# Mutations in an antibody Fv against an AlpA family phage regulatory protein

The target is an AlpA family phage regulatory protein from Vibrionaceae.

Target sequence: MDNEKPKLISMDSLLIRYSPFAKKDGENFTKKGLYNWRKNRSYPEPVITTPRLVWRIADVEAWEIEQGYDFL

Starting Fv, numbered sequentially along each chain: VH: QVQLVQSGAEVKKPGASVKVSCKASGYNFTNYYINWVRQAPRQGLEWMGMIHIALGRTRYAQKFKDRVTMTRDTSTSTVYMELSSLRSEDTAVYYCARPAPGNPEIIGAYWGQGTLVTVSS VL: DIVMTQTPLSLSVTPGQPASISCRSSESVLGSNGDNRLYWYLHKPGQPPQLLIYLASNRDSGVPDRFSGSGSGTDFTLKISRVEAEDVGVYYCMQNKYSTATFGGGTKVEIK

The predicted pose of the binder on its target:
Amino acid sequence: MDNEKPKLISMDSLLIRYSPFAKKDGENFTKKGLYNWRKNRSYPEPVITTPRLVWRIADVEAWEIEQGYDFL
Amino acid sequence: QVQLVQSGAEVKKPGASVKVSCKASGYNFTNYYINWVRQAPRQGLEWMGMIHIALGRTRYAQKFKDRVTMTRDTSTSTVYMELSSLRSEDTAVYYCARPAPGNPEIIGAYWGQGTLVTVSS
Amino acid sequence: DIVMTQTPLSLSVTPGQPASISCRSSESVLGSNGDNRLYWYLHKPGQPPQLLIYLASNRDSGVPDRFSGSGSGTDFTLKISRVEAEDVGVYYCMQNKYSTATFGGGTKVEIK
Repeated sequence: MDNEKPKLISMDSLLIRYSPFAKKDGENFTKKGLYNWRKNRSYPEPVITTPRLVWRIADVEAWEIEQGYDFL
Repeated sequence: QVQLVQSGAEVKKPGASVKVSCKASGYNFTNYYINWVRQAPRQGLEWMGMIHIALGRTRYAQKFKDRVTMTRDTSTSTVYMELSSLRSEDTAVYYCARPAPGNPEIIGAYWGQGTLVTVSS
Repeated sequence: DIVMTQTPLSLSVTPGQPASISCRSSESVLGSNGDNRLYWYLHKPGQPPQLLIYLASNRDSGVPDRFSGSGSGTDFTLKISRVEAEDVGVYYCMQNKYSTATFGGGTKVEIK
């Protein structure tokens, strides 16, 4: 990408992205799961908080690389 | 009751392609990666790649990235692994595998029964 | 790719005796969160591979407590305190630190 504009990703898109991390069969990865990562695993903070939470995808990908999740 | 049931054995000539299927049941198909691992005769296990089922995104081992394609069909809960430009050294048993719940880095907590692919002239 | 080296290549063990399998990685498999991204699998004849140990030292559900894993960084060990006939097969270590899994060459365990 020759024009580097920040790409953004919403909470709902992150829940789909992280579906493989659901703790039990029959459950989905939830907002609570992502809040736990923010609290306890240094997950990046959103860059937009209203009207809904939105992250910079570069921050998300940097965290994923640190965790060994760079396949996302 | 998690099950991964793979397609049957195949015999192929060098230069052909093979497409192995893996049908999943007993769990929420889109909540897990599926990994593919093979074992050639008298050799160890070899990871080939993985697919994010919900997104359809893939990651392949460097050795295979030019020849392997992994896809899925969520309506039939089936994953496919296609290996092209087959050579005799691709003769192996091919396994699909699902990670443990909550730990997708564990590439295989549940495994398919394996599919023997024989490449011979 | 991270190269995983297992020793020995094979073991012939009298039933009831201990066994020890070593696994060494070409670089640290310690993740930034402090977990060793190392796993042990058993591939029994005629069966798919079976997870035994995850994150270096945790037994998977249903794995007998005679199996234990230890180690950190680049050097890991799987121990079987009393080998039983059902333990026959090939043991593999695997790392998955960068989401690009690699297996060791395997250690065949046989009953003498």

Every structure and binding effect described here is predicted by computation, and none has been measured.

Round 1. VL N33D, in CDR-L1, is predicted to be harmless, with no real gain either. The asparagine only grazes target R41 and Q67, and the aspartate makes no lasting contact, so its negative charge finds no salt bridge with the nearby arginine. The starting design remains the template, the running best on which each mutation is made.

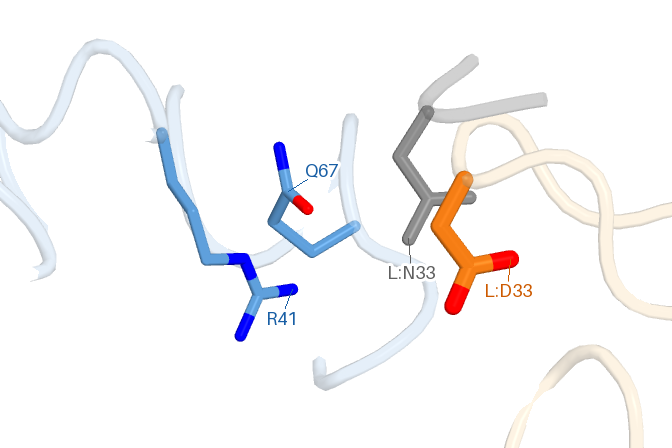
VL N33D near target R41 and Q67, with the old side chain in gray, the new one in orange and the target's residues in blue. These views use one predicted model apiece and draw its polar contacts as dashes; the text goes by what most predictions agree on, which may be fewer bonds.

Round 2. VL G31M, also in CDR-L1, is predicted to be helpful. Glycine has no stable contact here, while methionine reaches far enough to brush target Q67 and G68. VL R37 also gains a hydrogen bond to the backbone of target G68, so some of the benefit may come from how the loop sits. The mutation joins the template.

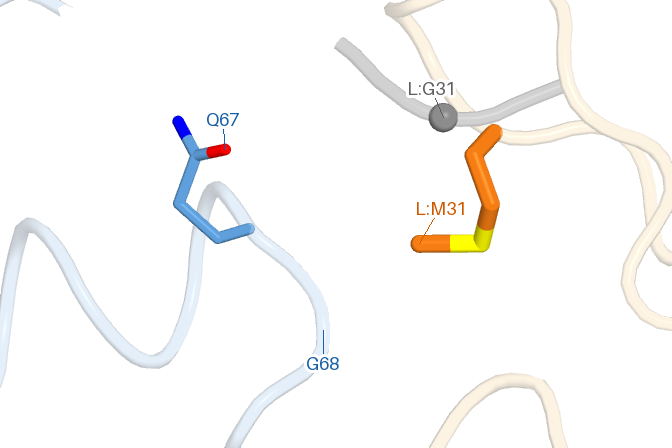
VL G31M beside target Q67 and G68.

Round 3. In CDR-H2, VH R57M is predicted to make little difference. Arginine hydrogen-bonds to the backbone of target L72 but lies near the like charge of target R17. Methionine gives up both the bond and the charge and rests against target L72. Elsewhere, VH T30 loses its bond to target S19 and VH H52 its packing on target R17. Gains and losses may cancel, and the template is unchanged.

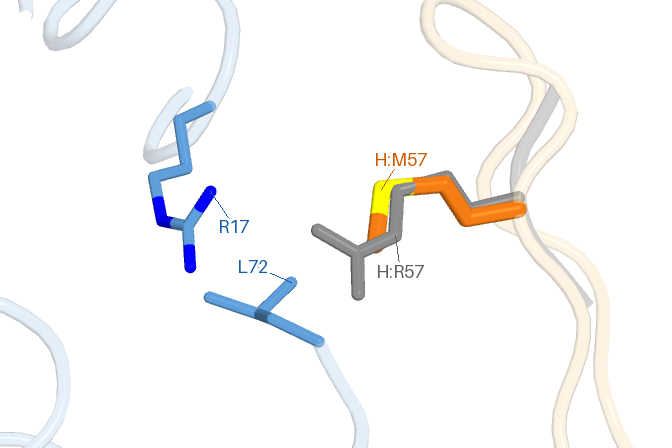
VH R57M with target R17 and L72.

Round 4. The prediction for VH T30Q, in CDR-H1, is that it is harmless but no improvement. Both residues hydrogen-bond to target S19 through their backbone, which probably explains why the side chain can be exchanged. The template keeps threonine.

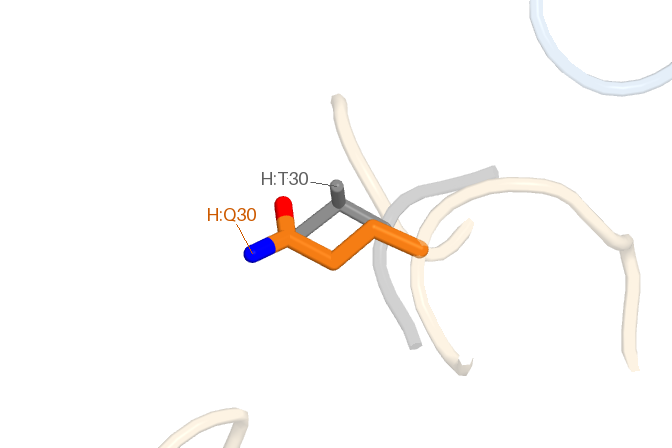
VH T30Q, with no target residue near enough to be drawn.

Round 5. VL S99V, in CDR-L3, is predicted to be very helpful. Serine hydrogen-bonds to the backbone of target G68 and lies against target F71. Valine cannot make that bond, but packs against both target D70 and F71, suggesting that a branched nonpolar group suits this spot beside an aromatic ring. CDR-L1 also adjusts: VL M31 settles on target G68, and VL S32 and N33 bond to the backbones of target E66 and Q67, respectively. VL R37 releases target Q67, and VH L55 leaves target R17. The valine is carried forward.

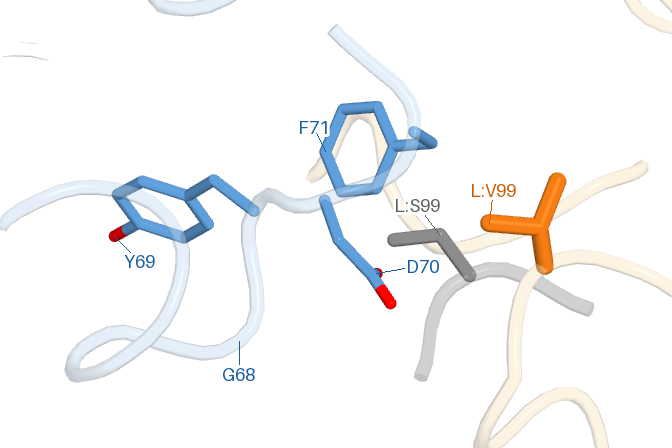
VL S99V alongside target G68, Y69, D70 and F71.

Round 6. VH N28I, in CDR-H1, is predicted to be harmful. The asparagine's hydrogen bond to target N28 gives way to isoleucine packing against target G26 and E27. A nonpolar contact on this polar loop seems a poor exchange for the bond, and the mutation is dropped.

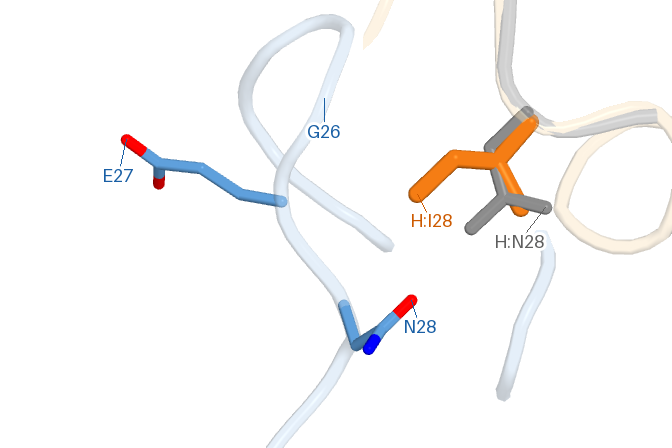
VH N28I next to target G26, E27 and N28.

Round 7. For VH A54M, in CDR-H2, the predicted effect is very harmful. Alanine lightly touches target I16 and S19, whereas methionine only skims the former. VH L55 regains target R17, but VH T30 loses its bond to target S19, and VH N28 and N31 lose theirs to target N28. The longer side chain may push the target away from neighbouring CDR-H1. Alanine stays.

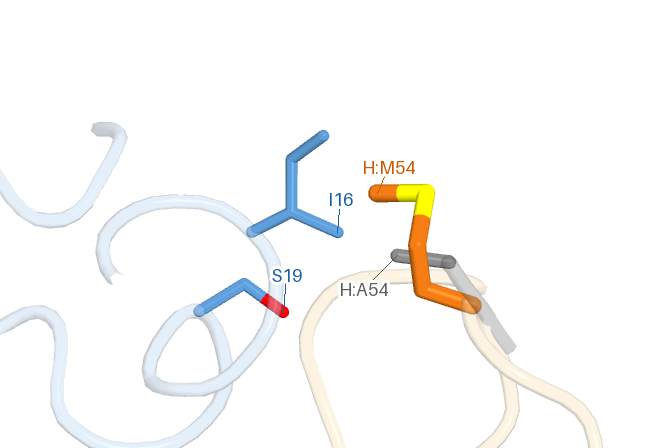
VH A54M with target I16 and S19.

Round 8. VL K97R, in CDR-L3, is predicted to be helpful. Lysine and arginine are both positive, and each makes only glancing contact with target D70. Elsewhere, VH L55 recovers its packing against target R17, while VL N33 loses its bond to the backbone of target Q67. These contacts do not clearly explain the gain. The template now carries VL G31M, S99V and K97R.

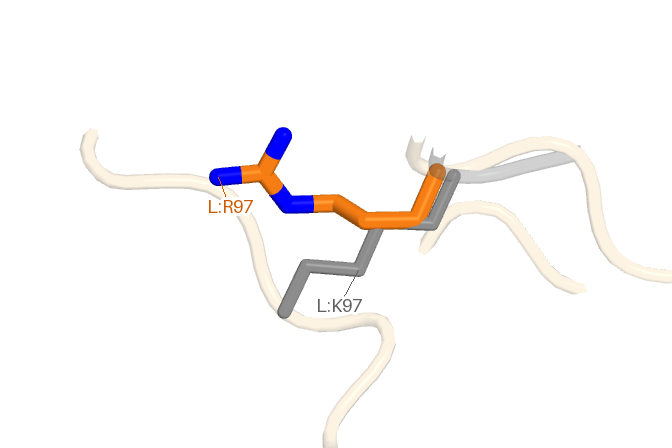
VL K97R, with no target residue close enough to show.

Round 9. In CDR-H3, VH P104Y is predicted to be very harmful. Proline nestles against target P20, F21 and F71. The tyrosine variant cannot be placed reliably on the target, so its contacts are unknown. Proline's compact ring probably fits this hydrophobic patch and shapes the loop in a way that a large aromatic cannot. The template is unchanged.

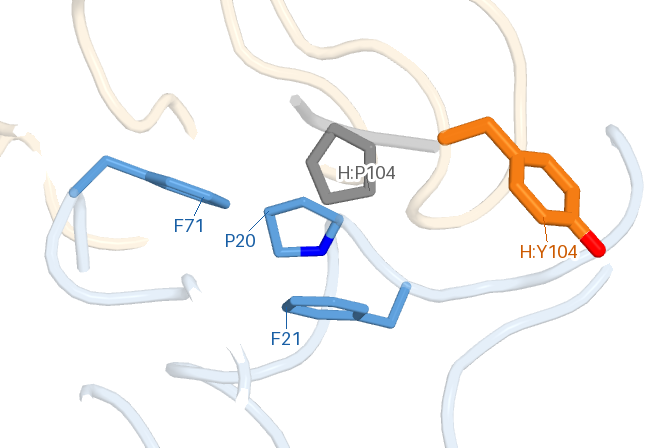
VH P104Y laid onto the template's pose, with target P20, F21 and F71.

Round 10. VH R57Q, in CDR-H2, is predicted to be harmful and is not kept. In the current template, arginine both packs against target L72 and bonds to its backbone, while glutamine holds no steady contact. Removing the positive charge near target R17 apparently does not make up for letting go of the target's C-terminal residue.

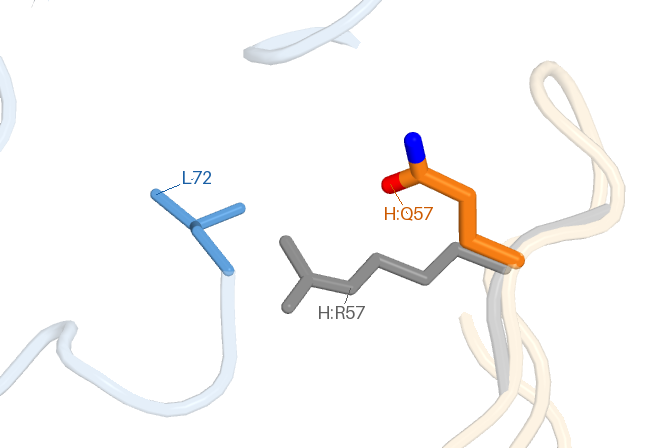
VH R57Q near target L72.

Round 11. VH R98Y, at the base of CDR-H3, comes out as very harmful in the prediction. Arginine forms a salt bridge with target D25, whereas tyrosine finds no stable partner. VH Y27 picks up packing on target D25 and VH N31 on target S19, but VH N31 also loses its bond to target N28. Leaving the aspartate without its countercharge is a likely cost, and arginine stays.

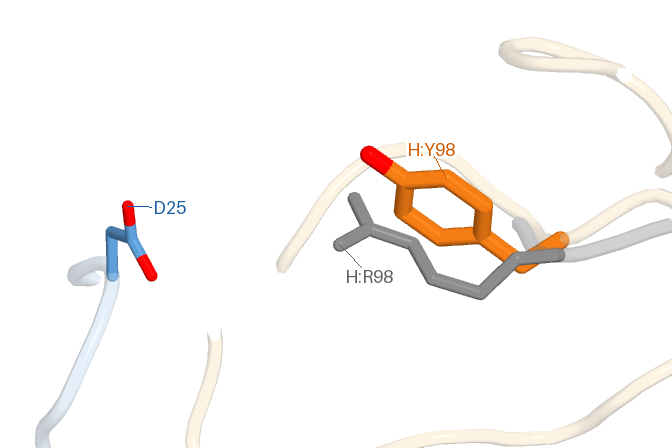
VH R98Y with target D25.

Round 12. VH Y33I, in CDR-H1, is predicted to be harmful. Isoleucine still packs against target P20 and F71, as tyrosine does, but its surroundings change. VH M50 comes off target F71, and VH N28 and T30 lose their hydrogen bonds. New contacts from VH N31 to target S19 and from VH G102 to target P20 appear not to compensate. The aromatic ring may help hold its neighbours in register, and the template retains it.

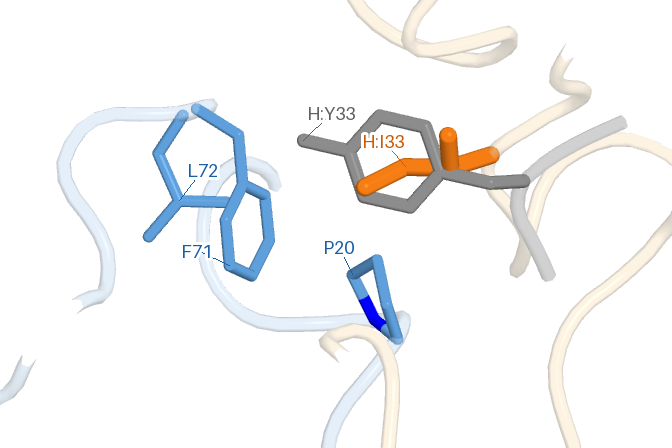
VH Y33I beside target P20, F71 and L72.

Round 13. VH Y33V, at the same position, is also predicted to be harmful. The shorter valine loses target F71 and only just reaches target P20, and the surrounding contacts rearrange as they do with isoleucine. Together these rounds suggest that hydrophobicity alone is insufficient, and that the site favors tyrosine's size and flat shape. The mutation is set aside.

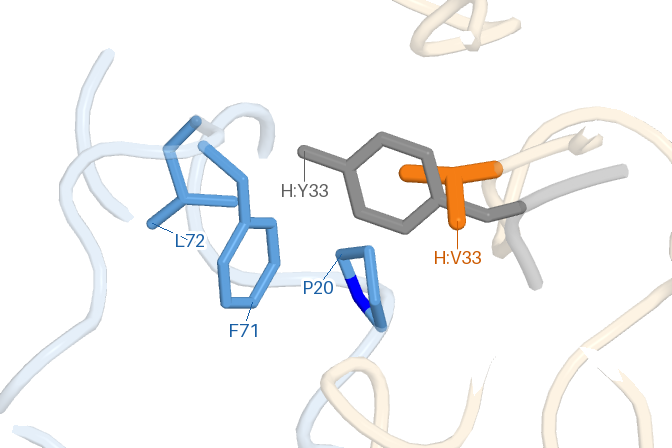
VH Y33V beside target P20, F71 and L72.

Round 14. For VH H52S, in CDR-H2, a very harmful effect is predicted. Histidine hydrogen-bonds to the backbone of target R17 and sits against target R17 and P20. The serine variant yields no dependable model of the complex, though its side chain is plausibly too short to do either job. The template keeps histidine.

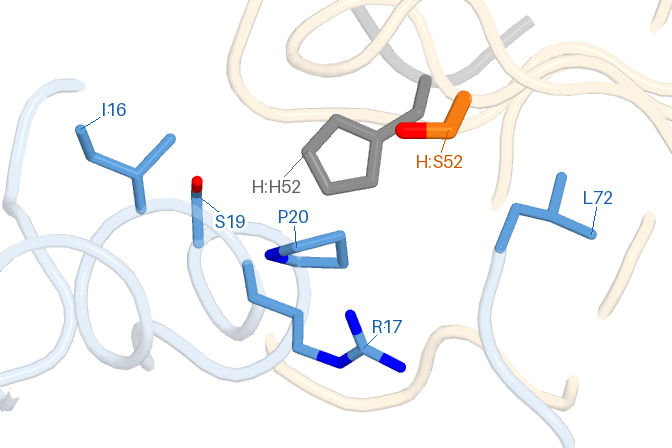
VH H52S among target I16, R17, S19, P20 and L72.

Round 15. VH H52F is likewise predicted to be very harmful. Phenylalanine keeps the packing on target P20 but loses both the bond and the packing with target R17. VH L55 also leaves that arginine, and VH T30 loses target S19, although VH N31 and G102 gain contacts. A ring alone seems inadequate here without histidine's hydrogen-bonding nitrogen, and the mutation is dropped.

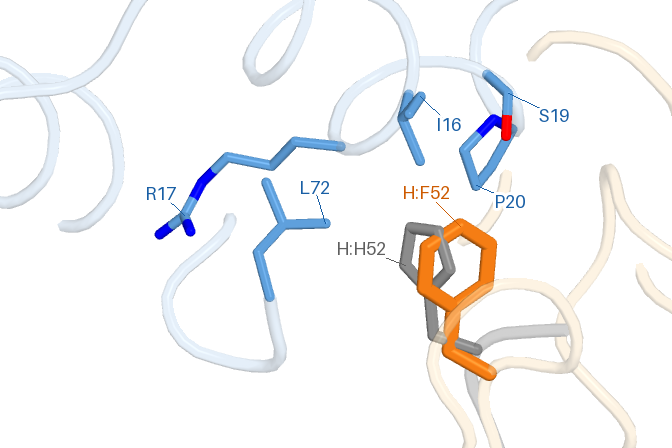
VH H52F among target I16, R17, S19, P20 and L72.

Round 16. VH R57K, in CDR-H2, is predicted to be harmful. Lysine preserves the charge and the bond to the backbone of target L72, but no longer packs against that residue. Glutamine also lacks this packing, whereas methionine has it and is tolerated on an earlier template. Packing may therefore matter more than charge at this position. Arginine remains.

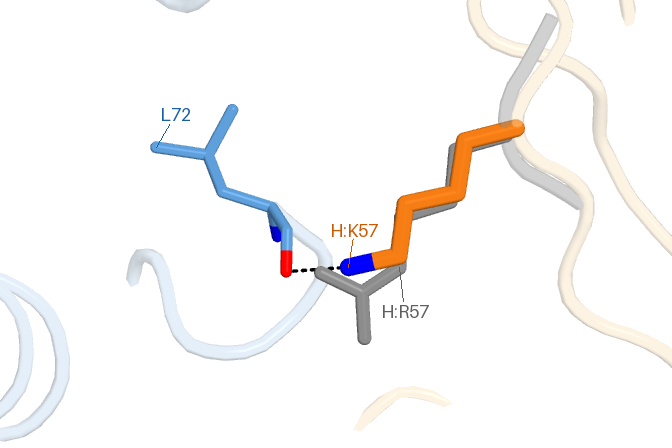
VH R57K near target L72.

Round 17. In CDR-H3, VH R98K is predicted to be harmful and is not carried forward. Lysine retains the salt bridge with target D25. VH Y27 and N28 even gain contacts with that aspartate, as VH Y32 does with target P20, while VH L55 loses target R17. The contacts give no clear reason for the result, though arginine's broad, planar head may pair better with the carboxylate.

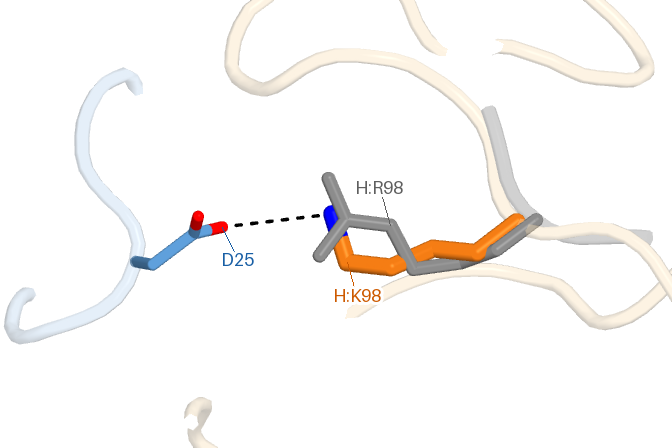
VH R98K with target D25.

Round 18. VH P104G, in CDR-H3, is predicted to be very harmful. Proline's packing against target P20, F21 and F71 dwindles to a faint touch on target P20, and the Fv shifts on the target. VH N28 and N31 lose their bonds to target N28, and VH R57 its packing on target L72. Glycine probably leaves the patch unfilled and loosens the loop, so the template keeps proline.

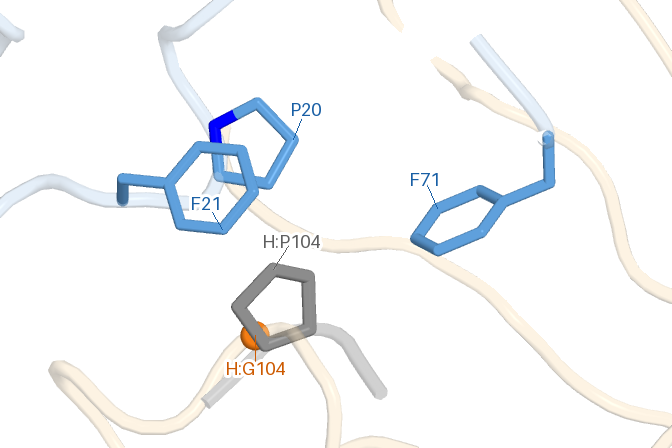
VH P104G with target P20, F21 and F71.

The best design overall is the template from round 8, which combines VL G31M, K97R and S99V. It is predicted to bind far better than the starting Fv, and its interface is modelled with confidence.

Final sequence: VH: QVQLVQSGAEVKKPGASVKVSCKASGYNFTNYYINWVRQAPRQGLEWMGMIHIALGRTRYAQKFKDRVTMTRDTSTSTVYMELSSLRSEDTAVYYCARPAPGNPEIIGAYWGQGTLVTVSS VL: DIVMTQTPLSLSVTPGQPASISCRSSESVLMSNGDNRLYWYLHKPGQPPQLLIYLASNRDSGVPDRFSGSGSGTDFTLKISRVEAEDVGVYYCMQNRYVTATFGGGTKVEIK

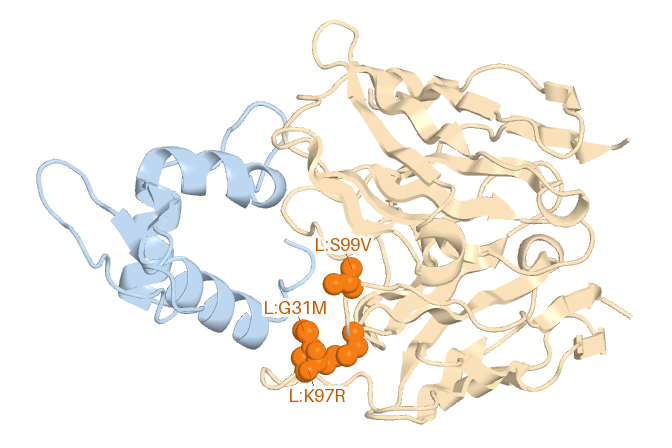
The whole final complex, with the target in pale blue, the Fv in pale orange and the side chains that differ from the start as orange spheres.

For this target, the predictions favor a binder that closely covers the hydrophobic patch of target P20, F21 and F71. That means proline at VH 104, tyrosine at VH 33 and a small nonpolar residue, valine, at VL 99, with VH M50 also lying against target F71. Around the patch they favor specific polar partners: histidine at VH 52 for the backbone of target R17, arginine at VH 98 for target D25, and asparagine at VH 28 for target N28. VH 57 appears to need a long side chain that can lie against target L72, such as arginine or methionine. At the rim, methionine at VL 31 and arginine at VL 97 are preferred despite their light contacts.

The predictions disfavor enlarging VH A54 to methionine, exchanging VH P104 for a bulky or flexible residue, replacing the ring of VH Y33 with a branched aliphatic group, and giving up the hydrogen bonds of VH N28 or H52. Keeping the charge is no guarantee either, since lysine is predicted to bind less well than arginine at both VH 57 and VH 98.